The binder covers a largely helical surface on major capsid protein 1 of Acidianus filamentous virus 1. Two helical stretches and the short loop between them present acidic side chains, small hydrophobic patches and exposed backbone.

Target sequence: MAKLNRKLRQDSTDRYKTKLYLWRNLGGLIPEDMAISVTESITADWKQYNDMMSKVRNETLDILKTNKVATEDYIGYIAFAEELAHQVWKNKNSSPDPNTANEASKTDLESKYSDVYGLDVTVLDAIYNAVIPIIMGGGS

Starting antibody Fv: VH: QVQLVQSGAEVKKPGASVKVSCKAFGYTEPGYAVHWVRQAPGQGLEWVGWINIINGFTRYAQKFQGRVTMTRDTSISTAYMELSRLRSDDTAVYYCARKTSPDTFAFASWGQGTMVTVSS VL: DIQMTQSPSSVSASVGDRVTIACQASQYIAKYLNWYQQRPGKAPQLLIYKASNLQSGVPSRFSGSGSGTDFTLTINSLQPEDFATYYCQQSARRPYTFGGGTKLEIK

Backbone model:
């Protein structure tokens, strides 16, 4: 569990630091009511991202249990799911063709986690299929 | 695209060790593993293990655990397989193999094979 | 470990015949099943990857099908150069196990 959260804490900390940086650097140079509005927009985006990642983690844990994955491998599969979710989120928000970009992300990450960490690619496929609707279709 | 060239045939006595090399030529994408597969005379193919050439991580088939060691030297694009405490039933052709593209999940490139003969 | 059962172990056929080779996995492997051809004295060569995808340079008379645990290699209109041994291999989970092989003999 501690190692499971190390990358997640790093990503969450980085986004929190970005919010604080914008507030500190904008608050001295813009009207107070405008600075509050910018901070609220950043805070809403951060909550949406954290809610998404929480759903991804929970669905991944269910998949691991269903597939009777050995407990010592959980950290690798959850790291895959979180890295995949981050790329899918980026693709949704910045790619002109998110579906093609998502398939490229799938290929790259499945290869990395199966070759480098020895994970079962059929479980990685199941995780991908669960992550996509959370991010691409979860708000419809 | 990648071509794999292996070291020459070896004749060993029981109890000895053998080290087979596999050198890659051509384009090599980072992060790909080198797999080792053997074939005893007149028999089928048997996966021995793999090594990730970037980070050096290895996985061995349980049958070979404790007797096989896989290493690499990235400066000369070469992977090695060493098998110790050789037995007569280790007589086989040993192949190295790689994926040409990781998304195929298949061995598109094979070395020519190295015959290892273990005889008393 | 995932056991791969290949049948038949050998088959004799004539040029122009259609041959079907079966491969069964002991556990679910989705589509992560490959087919290799090995000619005598040569290294194996990839024919089919991910159950049904034809490797570049392989003649279209070769085809693969199946998903889950049951897979088939089909050779339509056999040619003299197809005399070889054929192996299936799962690539879903280590160790990446091979079938026992099917020796194709041309009458």
């Amino acid at each position: 569990m501690a190692k499971l959260n190390r990358k997640l804490r790093q990503d969450s900390t980085d986004r929190y630091k970005t919010k604080l940086y914008l507030w500190r650097n904008l608050g001295g140079l813009i009207p107070e009511d405008m600075a509050i509005s910018v901070t609220e927009s950043i805070t809403a985006d951060w909550k949406q991202y954290n809610d998404m990642m929480s759903k991804v983690r929970n669905e991944t844990l269910d998949i691991l249990k269903t597939n009777k994955v050995a407990t010592e491998d959980y950290i690798g599969y959850i790291a895959f799911a979180e890295e995949l979710a981050h790329q899918v989120w980026k693709n949704k928000n910045s790619s002109p063709d998110p579906n093609t970009a998502n398939e490229a992300s799938k290929t790259d990450l499945e290869s990395k986690y199966s070759d480098v960490y020895g994970l079962d690619v059929t479980v990685l496929d199941a995780i991908y299929n669960a992550v996509i609707p959370i991010i691409m279709g979860g708000g419809s | 695209q990648v071509q794999l060239v292996q070291s020459g045939a070896e004749v060993k006595k029981p109890g000895a060790s053998v080290k087979v090399s596999c050198k890659a030529f051509g384009y090599t994408e980072p992060g790909y593993a080198v797999h080792w597969v053997r074939q005893a005379p007149g028999q089928g193919l048997e996966w021995v293990g793999w090594i990730n050439i970037i980070n050096g991580f290895t996985r061995y088939a349980q049958k070979f655990q404790g007797r096989v060691t896989m290493t690499r030297d990235t400066s000369i694009s070469t992977a090695y397989m060493e098998l110790s405490r050789l037995r007569s039933d280790d007589t086989a052709v040993y192949y190295c193999a790689r994926k040409t593209s990781p998304d195929t999940f298949a061995f598109a490139s094979w070395g020519q094979g190295t015959m290892v003969t273990v005889s008393s | 470990d995932i056991q791969m059962t290949q049948s038949p172990s050998s088959v004799s056929a004539s040029v122009g015949d259609r041959v079907t080779i079966a491969c069964q996995a002991s556990q679910y492997i989705a589509k992560y099943l490959n087919w290799y051809q090995q000619r005598p004295g040569k290294a194996p060569q990839l024919l089919i990857y991910k159950a049904s995808n034809l490797q570049s340079g392989v003649p279209s008379r070769f085809s693969g099908s199946g998903s889950g645990t049951d897979f088939t290699l089909t050779i339509n209109s056999l040619q003299p150069e197809d005399f070889a041994t054929y192996y299936c291999q799962q690539s879903a989970r280590r160790p990446y196990t091979f079938g026992g092989g099917t020796k194709l003999e041309i009458k």

Numbering runs sequentially along each chain. All structures here, and every gain, loss or lack of change, are computed estimates rather than measurements.

At the start, heavy-chain Trp50 rests on target Asp115 and Val116, heavy-chain Lys99 forms a salt bridge with that aspartate, and heavy-chain Phe105 covers target Glu110, Ser114 and Val121. Light-chain Tyr32, Ala92 and Arg93 meet the target between Asp120 and Asp125. This Fv is the first incumbent, the best design so far, on which new swaps are made.

## Design 1: CDR-H2 and CDR-L1

Heavy-chain Trp50Lys, Asn52Lys and Asn55Trp, with light-chain Tyr28Ser, are expected to hurt. No reliable pose emerges. Of the replaced residues, only the tryptophan has substantial contact, so losing its broad ring against target Asp115 and Val116 is a plausible cause, though it is not tested alone.

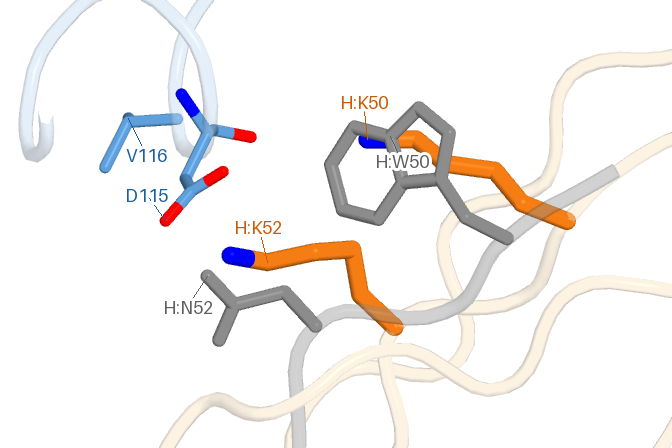
Heavy-chain Trp50Lys and Asn52Lys beside target Asp115 and Val116, with old side chains gray, new ones orange and target residues blue. In every panel, a dashed line is a polar contact in that particular model; the description keeps to bonds found in a majority of the models.

## Design 2: heavy-chain 53 and 103

Heavy-chain Ile53Leu and Asp103Leu are expected to help greatly. Position 53 has no stable contact before or after. At 103, an aspartate that grazes target Thr107 and Ser111 becomes a leucine lying against Thr107, and shedding a negative charge may suit this acidic surface.

Elsewhere, heavy-chain Asn52 and Asn55 gain hydrogen bonds to the target backbone and heavy-chain Phe57 meets target Tyr117, while CDR-H3 loses a hydrogen bond to target Ser111 and packing against Glu110. Both swaps enter the incumbent.

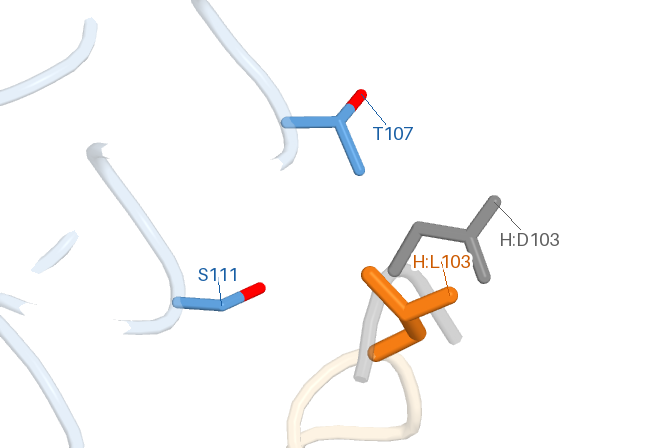
Heavy-chain Asp103Leu beside target Thr107 and Ser111.

## Design 3: heavy-chain 31, light-chain 93

Pairing heavy-chain Gly31Arg with light-chain Arg93Lys is expected to hurt. The new arginine adds a salt bridge to target Asp108 and packing against Lys112 and Val116. However, light-chain Lys93 merely leans on target Asp120, giving up the incumbent's salt bridge there and its hydrogen bond to the Asn67 backbone. Light-chain Ala92 also loses target Thr122. These losses may outweigh the gains.

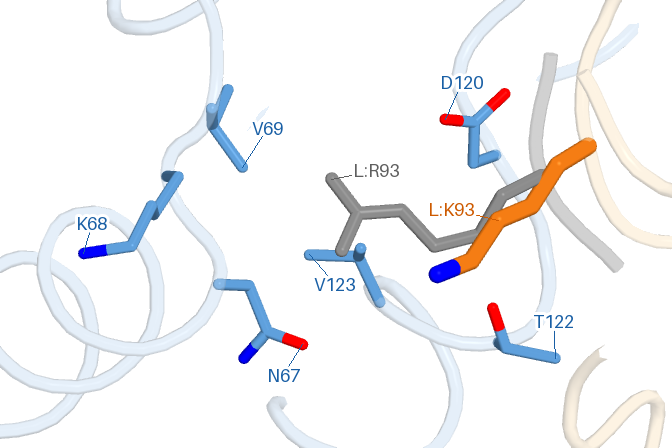
Light-chain Arg93Lys near target Asn67, Asp120 and Thr122.

## Design 4: heavy-chain 52, light-chain 94

Heavy-chain Asn52Ile plus light-chain Arg94His is expected to hurt badly, and the complex cannot be modelled with confidence. In the incumbent, the asparagine hydrogen-bonds to the backbone of target Asp115, while the arginine bridges to target Asp73 and Asp120 and bonds to the Gly118 backbone. Isoleucine's side chain cannot hydrogen-bond, and histidine is shorter than arginine and mostly neutral, so either swap could contribute.

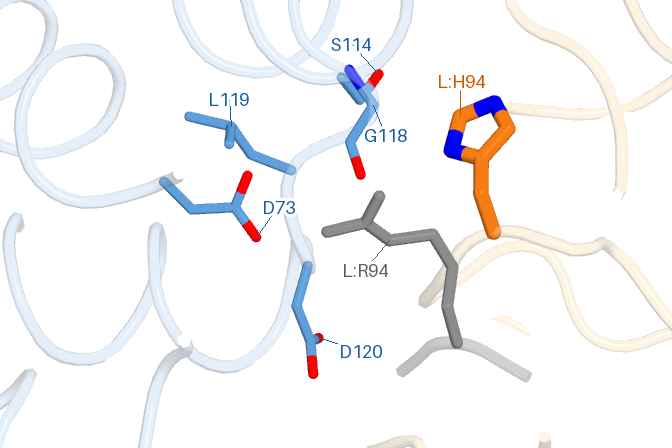
Light-chain Arg94His near target Asp73, Gly118 and Asp120.

## Design 5: heavy-chain 106, light-chain 93

Together, heavy-chain Ala106Gly and light-chain Arg93Asn are expected to hurt severely. The pose is uncertain. Asparagine probably cannot replace the arginine's links to target Asn67 and Asp120. The alanine has no lasting target contact, but glycine there might loosen CDR-H3.

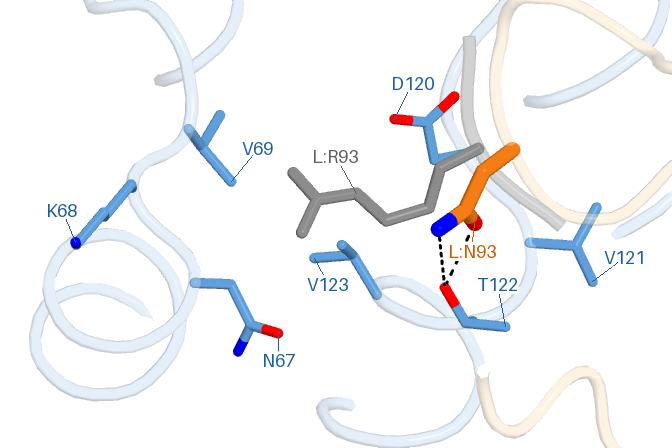
Light-chain Arg93Asn near target Asn67, Asp120 and Val123.

## Design 6: within CDR-H3

Heavy-chain Thr100Val and Leu103Thr are expected to help slightly. Neither residue at 100 engages the target steadily, and the threonine at 103 only brushes target Thr107 and Ser111, where leucine sat against Thr107. The contacts do not explain the small gain, but suggest that leucine itself is dispensable. Both swaps carry forward.

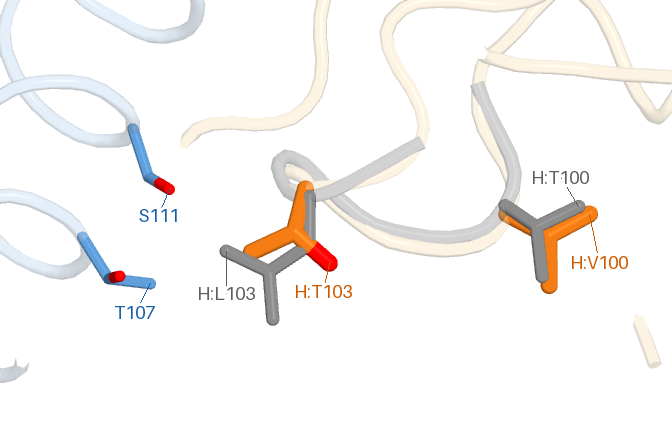
Heavy-chain Leu103Thr and Thr100Val with target Thr107 and Ser111, the old binder overlaid on the new pose.

## Design 7: heavy-chain 50 and 59

With heavy-chain Trp50Thr and Arg59Leu, the change is expected to hurt greatly. The incumbent's tryptophan spans target Val116, Tyr117 and Gly118, and its arginine pairs with target Asp73 and bonds to the Tyr117 backbone. Both replacements only skim the surface. The pose shifts, and heavy-chain Asn55 loses its bond to target Val116. New packing elsewhere apparently cannot make up for the missing ring and charge.

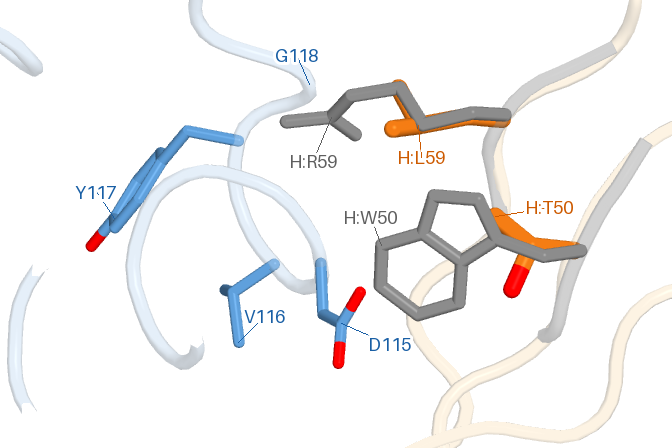
Heavy-chain Arg59Leu and Trp50Thr with target Asp115 through Gly118, the old binder overlaid on the new pose.

## Design 8: heavy-chain 52 and light-chain 94 revisited

The combination of heavy-chain Asn52Ser and light-chain Arg94Leu is expected to hurt. Serine nestles against target Val116 and bonds to its backbone, where the incumbent's asparagine now makes only glancing contact. Leucine touches target Gly118 but forfeits the arginine's hydrogen bonds and its salt bridges to Asp73 and Asp120. An uncharged side chain among these acids seems the likelier liability.

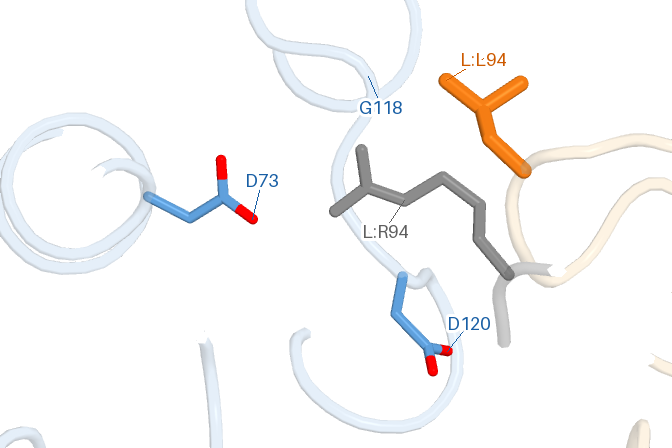
Light-chain Arg94Leu beside target Asp73, Gly118 and Asp120.

## Design 9: heavy-chain 52, light-chain 92

Heavy-chain Asn52Phe and light-chain Ala92Thr are expected to hurt a great deal, leaving no dependable pose. The incumbent's alanine sits against target Thr122, its backbone hydrogen-bonded to Val121 and Thr122. A branched threonine could disturb that close fit, and phenylalanine could crowd CDR-H2.

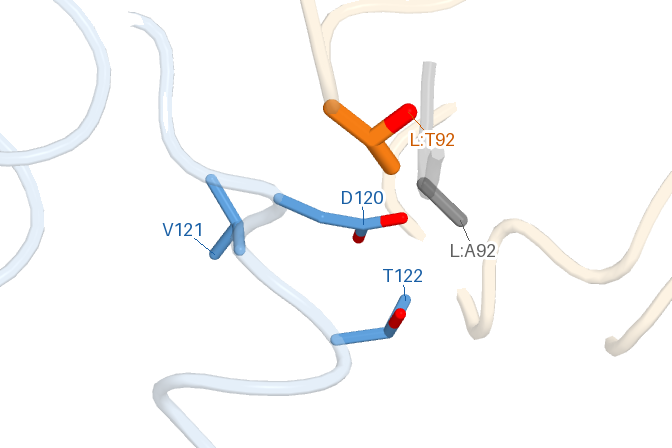
Light-chain Ala92Thr beside target Asp120, Val121 and Thr122.

## Design 10: CDR-H1, CDR-H2 and CDR-L3

Heavy-chain Tyr32Glu, Asn52Ser and Phe57Asn, with light-chain Arg94Lys, are expected to help. The serine bonds to the backbone of target Asp115 and rests on Val116. Heavy-chain 32 loses a marginal contact, and heavy-chain 57 loosens from target Tyr117.

Light-chain Lys94 lacks the arginine's salt bridges but keeps the positive charge and the hydrogen bonds to target Gly118 and Asp120. Heavy-chain Arg59 also gains a bond to the Gly118 backbone. Since design 8 has the same serine, the comparison hints that lysine suits this site better than leucine, although the other swaps cloud it. All four join the incumbent.

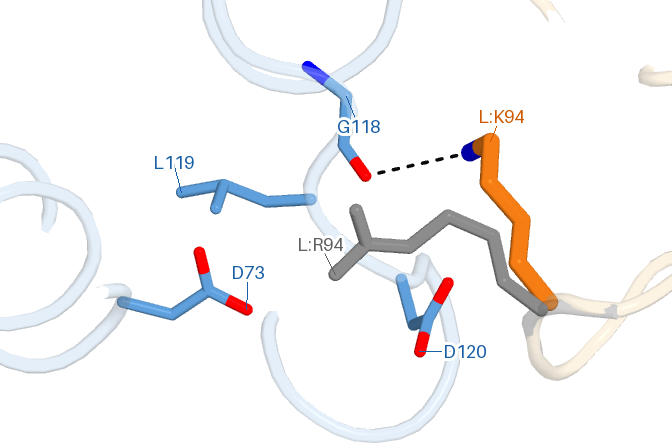
Light-chain Arg94Lys with target Asp73, Gly118, Leu119 and Asp120.

## Design 11: heavy-chain 59, light-chain 29

Heavy-chain Arg59Lys with light-chain Ile29Pro is expected to make little difference. Lysine drops the bond to target Tyr117 but preserves the Asp73 salt bridge and the Gly118 contacts, suggesting that either positive residue serves. Proline, like isoleucine, scarcely reaches target Thr122. The incumbent stays.

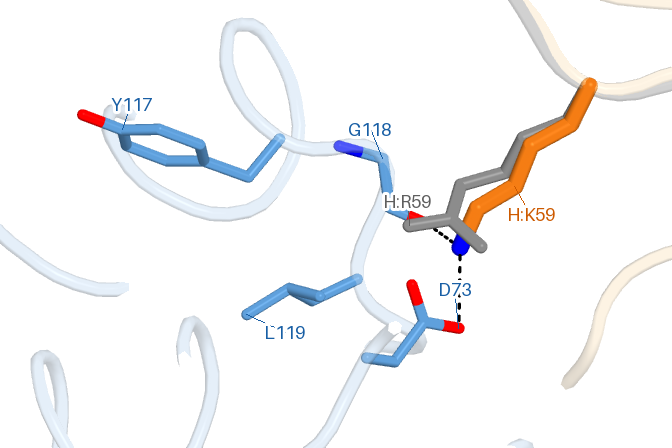
Heavy-chain Arg59Lys near target Asp73, Tyr117 and Gly118.

## Design 12: light-chain 32 and 93

On the light chain, Tyr32Trp and Arg93Thr are expected to hurt. Tryptophan retains the contacts with target Val121 and Asp125 but loses Thr122, as does light-chain Ala92. Threonine still touches target Asp120, without the salt bridge, the Asn67 backbone bond or the Val123 packing. The resemblance to design 3 points toward the missing arginine, without clearing the tryptophan.

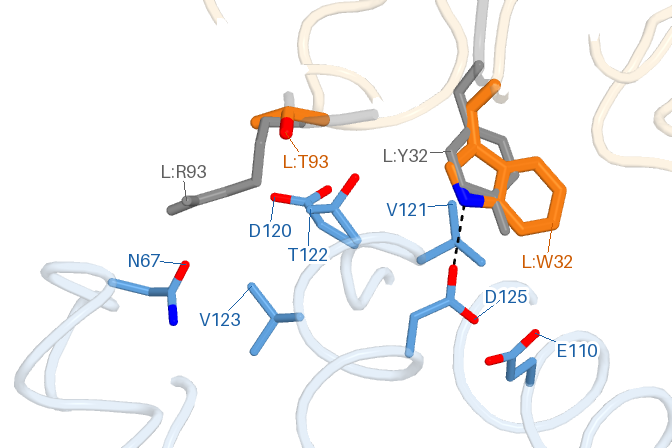
Light-chain Tyr32Trp and Arg93Thr near target Asn67, Asp120, Val121, Thr122 and Asp125.

## Design 13: light-chain 32 and 94

Combining light-chain Tyr32Lys and Lys94Val is expected to hurt sharply, and no trustworthy pose results. The first swap removes a ring that covers target Val121 and Thr122 and hydrogen-bonds to Asp125. The second removes the side chain bonded to the target's Gly118 backbone. Either loss may unseat the light chain.

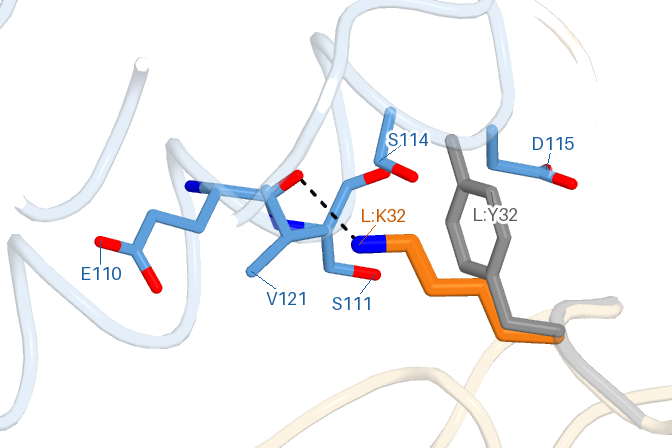
Light-chain Tyr32Lys with target Glu110, Ser114, Asp115 and Val121, the old binder overlaid on the new pose.

## Design 14: within CDR-L3

Light-chain Arg93Lys and Lys94Leu are expected to hurt heavily. The binder's placement is again unreliable. The replaced residues hold target Asn67, Gly118, Asp120 and Val123, and designs 3 and 8 suggest that these substitutes make fewer polar contacts there.

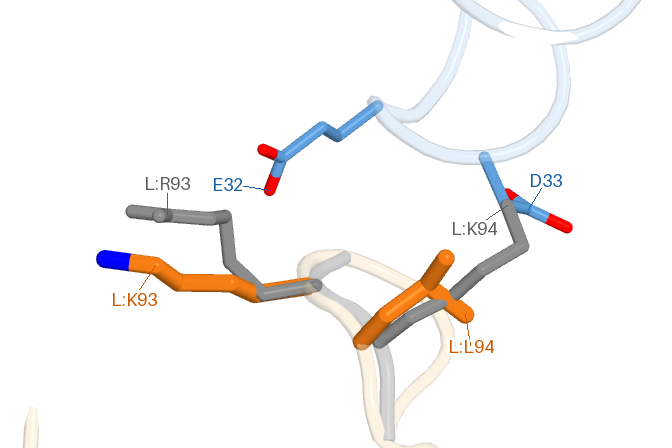
Light-chain Arg93Lys and Lys94Leu with target Glu32 and Asp33, the old binder overlaid on the new pose.

## What the predictions favor

Design 10 is the best overall, with a confidently modelled interface and a large predicted advantage over the start. It carries heavy-chain Tyr32Glu, Asn52Ser, Ile53Leu, Phe57Asn, Thr100Val and Asp103Thr, plus light-chain Arg94Lys.

Final Fv: VH: QVQLVQSGAEVKKPGASVKVSCKAFGYTEPGEAVHWVRQAPGQGLEWVGWISLINGNTRYAQKFQGRVTMTRDTSISTAYMELSRLRSDDTAVYYCARKVSPTTFAFASWGQGTMVTVSS VL: DIQMTQSPSSVSASVGDRVTIACQASQYIAKYLNWYQQRPGKAPQLLIYKASNLQSGVPSRFSGSGSGTDFTLTINSLQPEDFATYYCQQSARKPYTFGGGTKLEIK

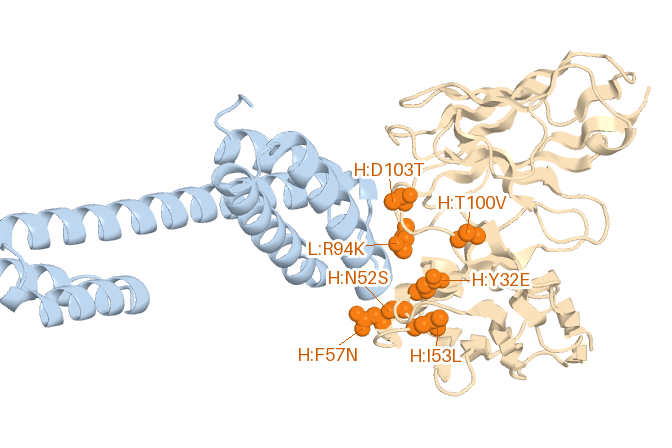
The final complex, target pale blue and binder pale orange, with side chains that differ from the start as orange spheres.

Because swaps always come in groups, preferences at single positions are inferences. The predictions favor aromatic cover from heavy-chain Trp50 over target Asp115 through Gly118, and from light-chain Tyr32 over target Val121, Thr122 and Asp125. Heavy-chain Phe105 and Lys99, never varied, add packing and the salt bridge to target Asp115.

Around target Asp73, Gly118 and Asp120, they favor long, positive side chains that also bond to backbone: arginine or lysine at heavy-chain 59, arginine at light-chain 93, and lysine or arginine at light-chain 94. Close approaches appear to suit small residues, with serine or asparagine at heavy-chain 52 and alanine at light-chain 92, while heavy-chain 103 does well uncharged. The swaps to avoid, on these predictions, are those that strip the central aromatic rings, enlarge heavy-chain 52, replace light-chain Arg93, or put a hydrophobic side chain at heavy-chain 59 or light-chain 94.